Interviewer: The target is a head-tail adaptor protein from Vibrio: MITAGKLNQRITLYRTIEGKSPGGAPTVQLEKEASPWAELLQSSSGQSTGNDREQTLNGYQWKLRWRENIEPGHWMQWRGRWMKITGVNDSDPRRQELVLDADANPKSTPPPIKPEV

The starting antibody Fv, numbered sequentially along each chain, is: VH: QVQLQQSGPRLVRPSQTLSLTCAISGDSIKSEYSFWSWIRQSPSRGLEWLGRTDIGYGGSNDYAVSVKSRITVNPDTSRNQFTLQLNSVTPEDTALYYCARSNIRYYQHAFDYWGQGTLVTVSS VL: QSALTQPASVSGSPGQSITISCTGTSSDVRLLRSVTWYQQHPDKAPKVLLYYVRKRPSGVSSRFSGSKSGNTASLTISGLQAEDQADYHCSSYLFPRTWVFGGGTKLTVL

A model of the two together, with the target as the first chain:
Amino acid sequence: MITAGKLNQRITLYRTIEGKSPGGAPTVQLEKEASPWAELLQSSSGQSTGNDREQTLNGYQWKLRWRENIEPGHWMQWRGRWMKITGVNDSDPRRQELVLDADANPKSTPPPIKPEV
Amino acid sequence: QVQLQQSGPRLVRPSQTLSLTCAISGDSIKSEYSFWSWIRQSPSRGLEWLGRTDIGYGGSNDYAVSVKSRITVNPDTSRNQFTLQLNSVTPEDTALYYCARSNIRYYQHAFDYWGQGTLVTVSS
Amino acid sequence: QSALTQPASVSGSPGQSITISCTGTSSDVRLLRSVTWYQQHPDKAPKVLLYYVRKRPSGVSSRFSGSKSGNTASLTISGLQAEDQADYHCSSYLFPRTWVFGGGTKLTVL
Repeated sequence: MITAGKLNQRITLYRTIEGKSPGGAPTVQLEKEASPWAELLQSSSGQSTGNDREQTLNGYQWKLRWRENIEPGHWMQWRGRWMKITGVNDSDPRRQELVLDADANPKSTPPPIKPEV
Repeated sequence: QVQLQQSGPRLVRPSQTLSLTCAISGDSIKSEYSFWSWIRQSPSRGLEWLGRTDIGYGGSNDYAVSVKSRITVNPDTSRNQFTLQLNSVTPEDTALYYCARSNIRYYQHAFDYWGQGTLVTVSS
Repeated sequence: QSALTQPASVSGSPGQSITISCTGTSSDVRLLRSVTWYQQHPDKAPKVLLYYVRKRPSGVSSRFSGSKSGNTASLTISGLQAEDQADYHCSSYLFPRTWVFGGGTKLTVL
């Protein structure tokens, strides 16, 4: 059960919009889907243990109230930091909560946000 | 339907390089959602994840600590395949080798498609 | 990998329920966040039974269920059938880049 006082982080969720440039090349843009409140369940530091190569590993796990239209591969933002959603745990049959895994350091960059007209 | 087809030699001498190939159909090695892994299985160690490439997702490779100094996983985008190279093999590297896919959109990080397996024996 | 521990073998009779455990051996909180169970019959590649602890792929029987409590994930097989005789492997995804496997459990149906 989600306790409302624990949902104290504001995140912004984006969906992707595919199109074409004037030259006919494929394009991808982001459009804001929602800005829900979330609980930060866990973050992992980007450190290697033992003999591993040093990497910045910024994994974040977010709990929020259940909602549609979030898929792995979508983008989110938290406090100005972009993250790529890599996991969506929607196994709660009562549809009360949802848990997201997000990667704050993918090598790809987020597509541009679609301007509002 | 995704299929992974393995090829490569089944007998390798100690100190040589074990090299296996995994050809992909029904998906692209450049997928921004997929991770392409090598996993081996032996009676003494069970299943053991060795390493991966994710050229489309993050453009990187990563390897298990136990083999990190000897392993390379190489994507080949022109042939839609990836290879395992394991240097300086010993009899302890004798195992059944699998390639496998995980895709963040399908069972998230589970390995949903596996190659047929290649039993590699390391002996003189 | 010693990060996940499974019993080497379990057995049961047809119609019974059995449980196979997968226990994390360290304080790394990531070990049981995303647990996958695989079934492997002789001469076959492993096949996903459950992912993300308890989610079941399409086509997998509801007799297979998963849970997590404390530092242990569990696979429960109810209504045990002869066809369930196989090896069972747990795996954890260590976000964002790596995986670990348990040692595997051989299930015998008596």

Designer: All structures and binding effects discussed here are computed predictions, not experimental results.

Interviewer: What does heavy G58E do?

Designer: It is predicted to diminish binding sharply. The glycine in CDR-H2 just grazes target K107, and with glutamate the model cannot place the antibody reliably. A long, charged side chain may not fit here. The starting design stays as the reference, the best so far.

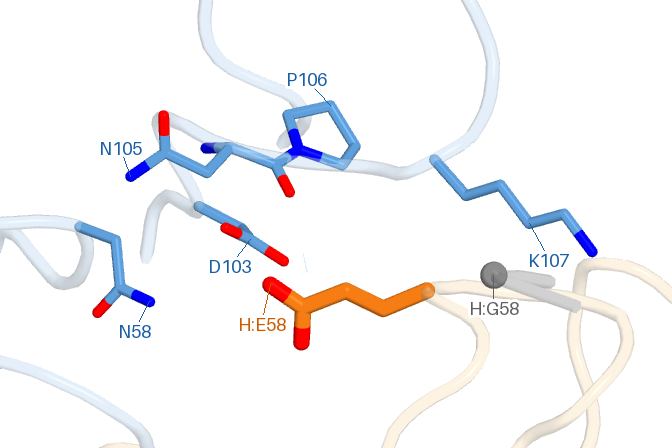
Heavy G58E, with the old side chain gray, the new one orange, and target N58, D103, N105, P106 and K107 blue. Here and below, any dashes link polar atoms that lie close in one sampled model; some don't hold up in repeat predictions, and the text doesn't count them.

Interviewer: How about heavy Y33K/light R33T?

Designer: The predicted effect is strongly negative. In the reference, heavy Y33 in CDR-H1 rests on target G73, and light R33 in CDR-L1 lies against target Q61. The variant has no dependable binding mode, and I cannot assign the loss to either edit.

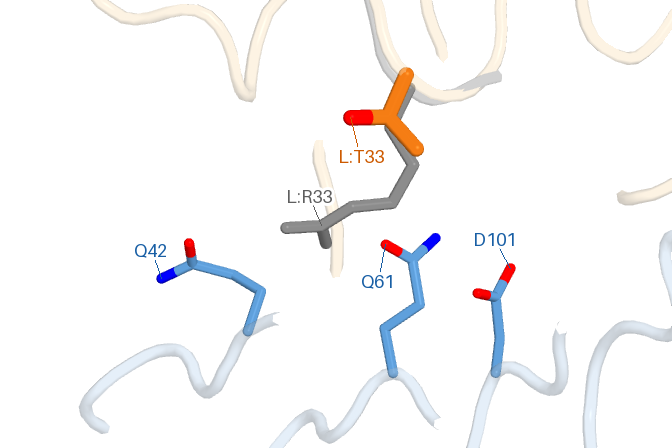
Light R33T laid onto the reference pose, with target Q42, Q61 and D101.

Interviewer: And light V29H?

Designer: The predicted effect is neutral, so the reference stands. Valine in CDR-L1 sits against target Q42, while histidine makes no lasting contact. That suggests the valine contact contributes little.

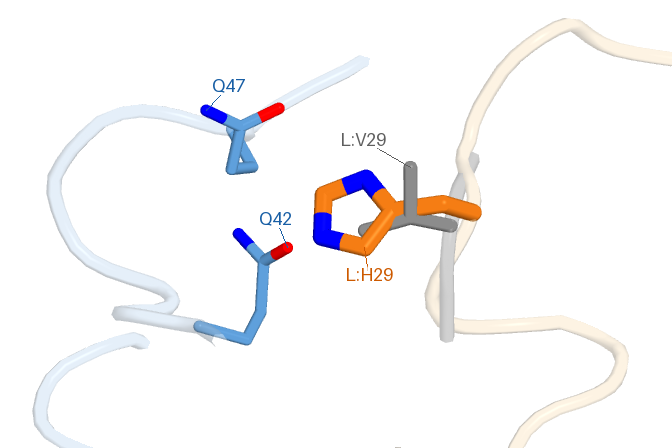
Light V29H, with target Q42 and Q47.

Interviewer: What happens with heavy I104R/light R33S?

Designer: This design is predicted to diminish binding. Heavy I104 in CDR-H3 nestles against target P72 and T86, and light R33 meets target Q61, but after the edits the pose is uncertain. Arginine may suit a compact hydrophobic contact poorly, though the serine could also be responsible.

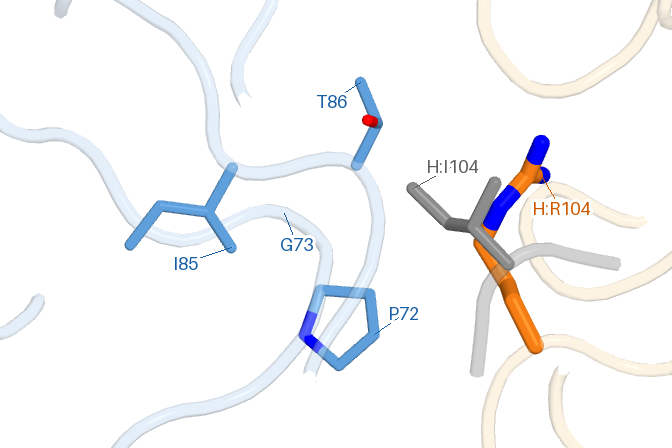
Heavy I104R, with target P72, G73, I85 and T86.

Interviewer: What about light P96Y?

Designer: It is predicted to boost binding, and this design becomes the reference. Proline in CDR-L3 brushes target L57 and D103; tyrosine brushes target S44 and L57. Those faint contacts explain little, so the benefit may come from adjustments elsewhere. Light F95 gains contact with target Q42, light Y52 packs against target D101, and light K55 hydrogen-bonds to the target V88 backbone, although some packing against target K84, P72 and S91 is lost.

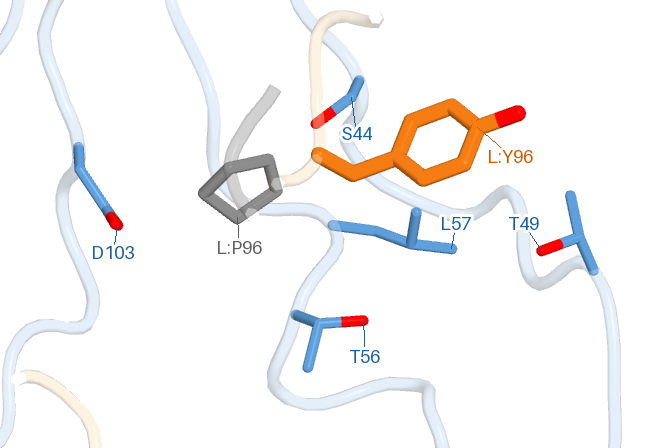
Light P96Y, with target S44, T49, T56, L57 and D103.

Interviewer: How does heavy I104H compare with that reference?

Designer: Its predicted effect is large and negative. Isoleucine leans on target T86, whereas histidine leaves no trustworthy pose. Taken with the arginine design, this suggests the position prefers an aliphatic side chain to a larger, more polar one.

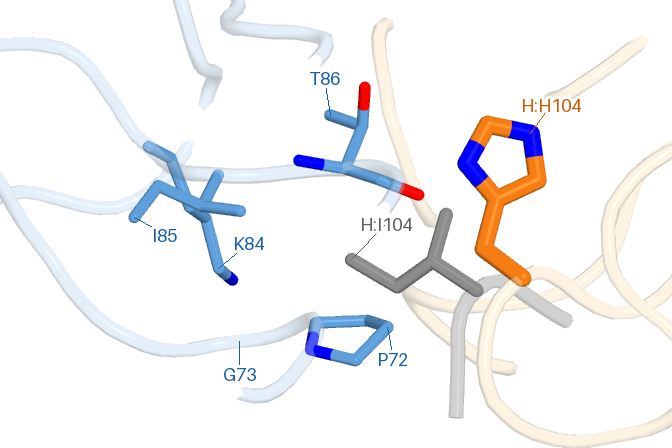
Heavy I104H, with target P72, G73, K84, I85 and T86.

Interviewer: And heavy Y57F?

Designer: The predicted effect is positive, so the edit joins light P96Y in the reference. Tyrosine in CDR-H2 hydrogen-bonds to target D103, lies against D103 and P106, and pairs its backbone with that of target K107. Phenylalanine gives up the D103 hydrogen bond, keeps the rest and adds contact with target T86. Heavy I104 also regains target P72. Without its hydroxyl, the ring may settle more snugly on this patch.

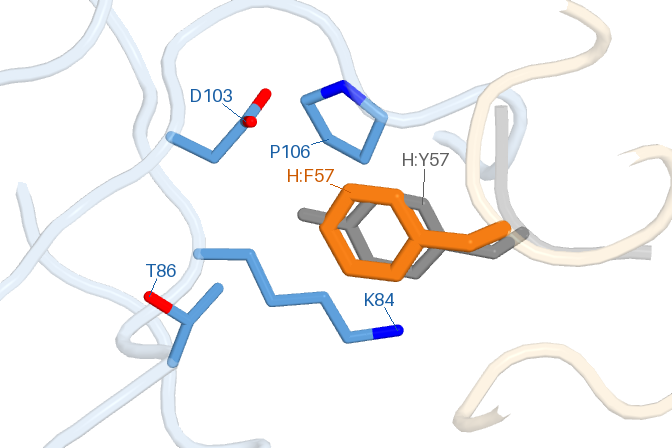
Heavy Y57F, with target K84, T86, D103 and P106.

Interviewer: What comes of light R97H?

Designer: It is predicted to diminish binding greatly. Arginine in CDR-L3 forms a salt bridge with target D103, hydrogen-bonds to the target N105 backbone and lies along target L57. Histidine only rests against target T86. Being shorter and mostly uncharged, it probably cannot replace those polar links, and new contacts from neighboring light F95 and Y96 do not compensate.

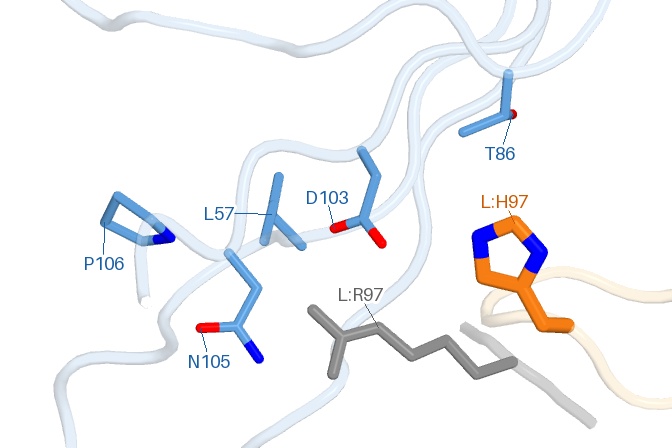
Light R97H, with target L57, T86, D103, N105 and P106.

Interviewer: How does heavy D54Q/Q108R fare?

Designer: The predicted effect is strongly negative. Heavy position 54 in CDR-H2 has no stable target contact with either residue. Heavy Q108 in CDR-H3 fits against target P72, G87 and V88 and hydrogen-bonds to the V88 backbone; arginine keeps only that bond and the P72 contact. The antibody shifts, and heavy I55 and F57 lose their backbone hydrogen bonds to target K107. Either the longer arginine or a change within CDR-H2 could cause this.

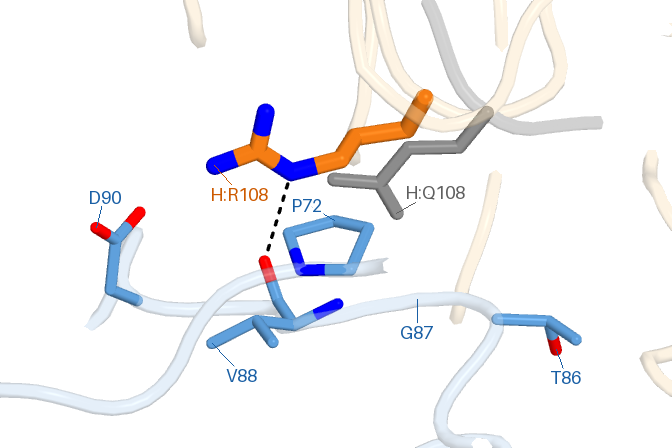
Heavy Q108R, with target P72, T86, G87, V88 and D90.

Interviewer: What about light R33N?

Designer: Predicted binding is about unchanged, and the reference keeps arginine. Asparagine preserves the hydrogen bond to target Q61, drops the packing against target L41 and Q61, and bonds through its backbone to target N89. With other contacts traded nearby, gains and losses seem to balance, so a positive charge looks dispensable here.

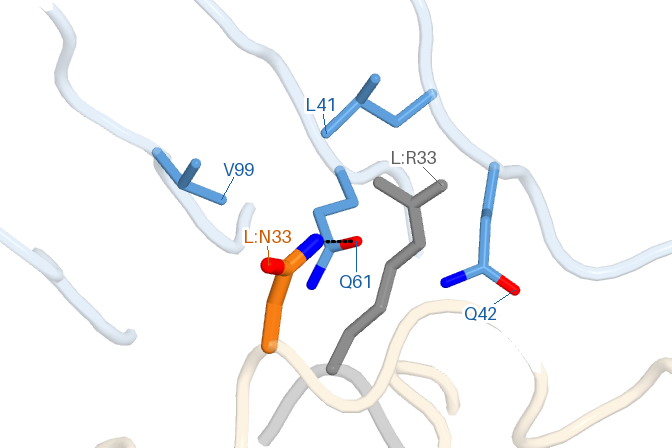
Light R33N, with target L41, Q42, Q61 and V99.

Interviewer: And heavy G56S/light R30F?

Designer: Together they are predicted to diminish binding severely. In CDR-L1, phenylalanine keeps the arginine's contact with target Q42 and adds L41. In CDR-H2, glycine skims target K107, whereas serine skims S108. Heavy I55 and F57 again lose their backbone bonds to target K107, and heavy F57 leaves target P106. Glycine may permit a loop shape that serine disfavors, but the edits are not tested separately.

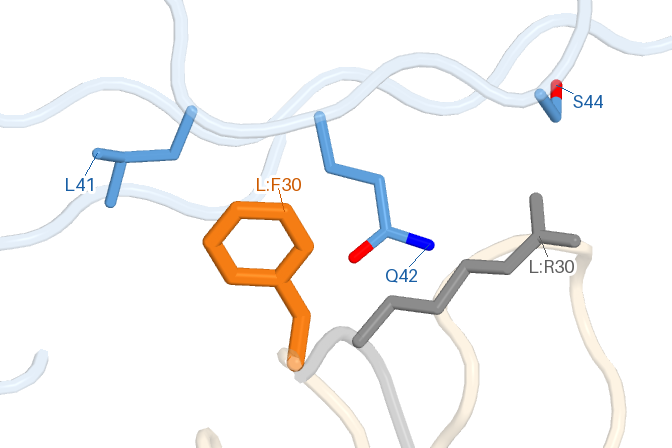
Light R30F, with target L41, Q42 and S44.

Interviewer: What does heavy G58S/light W99F do?

Designer: The pair is predicted to boost binding, and both edits enter the reference. Serine, like glycine, only grazes target N105, P106 and K107. Light position 99 in CDR-L3 has no persistent target contact before or after. Elsewhere, hydrogen bonds appear from light R30 to target Q42, and from the backbones of heavy Y63 and light R33 to target Q47 and N89, respectively. Other contacts go, including a backbone bond between heavy N61 and target T49. The benefit may be indirect, and neither edit can take the credit alone.

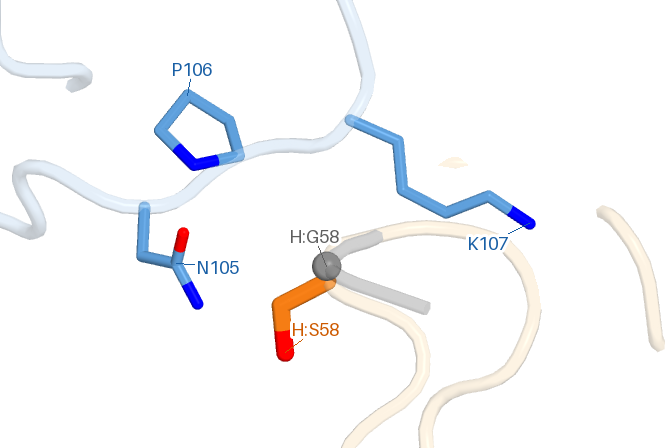
Heavy G58S, with target N105, P106 and K107.

Interviewer: How about light Y52W/Y93L?

Designer: Here the predicted effect is large and negative. Light Y52 in CDR-L2 lies over target V88 and N89, with its backbone bonded to target S91. Tryptophan spreads onto target G87 and D101 as well, but loses that bond. Light position 93 in CDR-L3 only skims target D101 either way. Light R54 also loses its bond to target S91, and heavy Y63 its bond to target Q47. The bigger ring may displace the antibody, or leucine may support CDR-L3 less well.

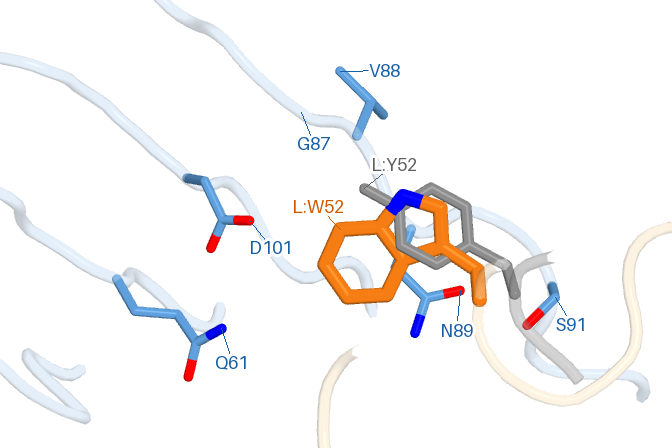
Light Y52W, with target Q61, G87, V88, N89, S91 and D101.

Interviewer: And heavy F57N/light Y93V?

Designer: That design is predicted to diminish binding sharply. Heavy F57 spans target K84, T86, D103 and P106, while light Y93 hardly reaches target D101. The variant cannot be placed with confidence. A small, polar asparagine probably cannot replace the ring, though losing light Y93 may matter too.

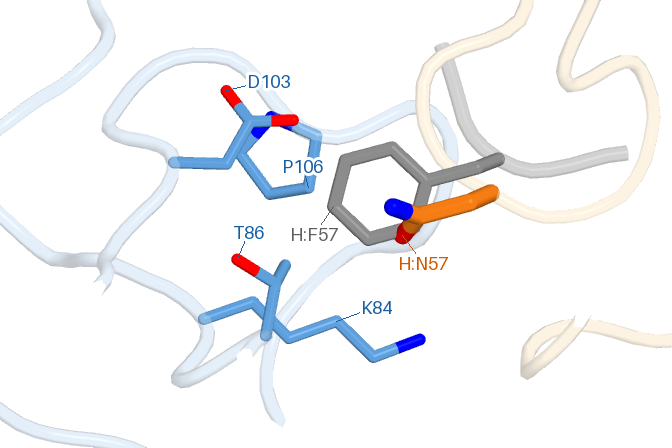
Heavy F57N, with target K84, T86, D103 and P106.

Interviewer: Which design ranks highest overall?

Designer: The one carrying heavy Y57F/G58S and light P96Y/W99F. Its predicted effect relative to the start is strongly positive, and its interface is modelled with confidence. The sequence is: VH: QVQLQQSGPRLVRPSQTLSLTCAISGDSIKSEYSFWSWIRQSPSRGLEWLGRTDIGFSGSNDYAVSVKSRITVNPDTSRNQFTLQLNSVTPEDTALYYCARSNIRYYQHAFDYWGQGTLVTVSS VL: QSALTQPASVSGSPGQSITISCTGTSSDVRLLRSVTWYQQHPDKAPKVLLYYVRKRPSGVSSRFSGSKSGNTASLTISGLQAEDQADYHCSSYLFYRTFVFGGGTKLTVL

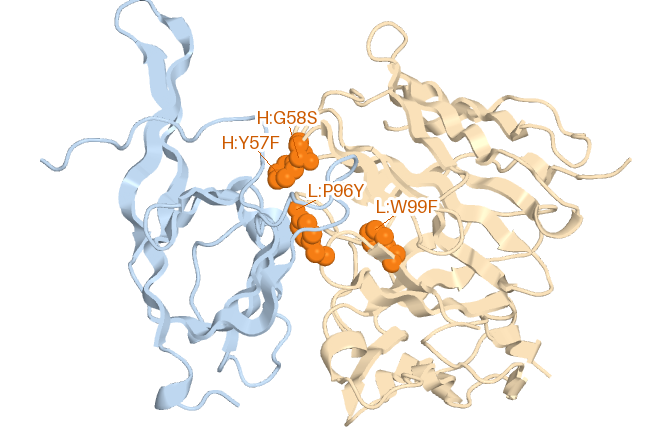
The whole final complex, with the target pale blue, the binder pale orange and the side chains that differ from the start as orange spheres.

Interviewer: What does this target want from a binder?

Designer: On the heavy chain, the predictions favor phenylalanine at 57 against target K84, T86, D103 and P106, with the CDR-H2 backbone bonded to target K107. They also favor an aliphatic residue at heavy 104 beside target P72 and T86, and glutamine at heavy 108 reaching the target V88 backbone.

On the light chain, they favor arginine at 97 for target D103 and tyrosine at 96, which in the best design lies against target S44 to G46, N58 and G59. Aromatic light F95 and Y52 extend that surface, while light 33 accepts arginine or asparagine as a hydrogen-bond partner for target Q61. Salt bridges from heavy E32 to target K84 and light K55 to target D90 are modelled too, though no edit probes them.

The predictions argue against glutamate at heavy 58 and histidine at heavy 104 or light 97. On evidence from paired edits only, they also discourage replacing light Y93 or pulling CDR-H2 away from target K107, even when contacts are added elsewhere.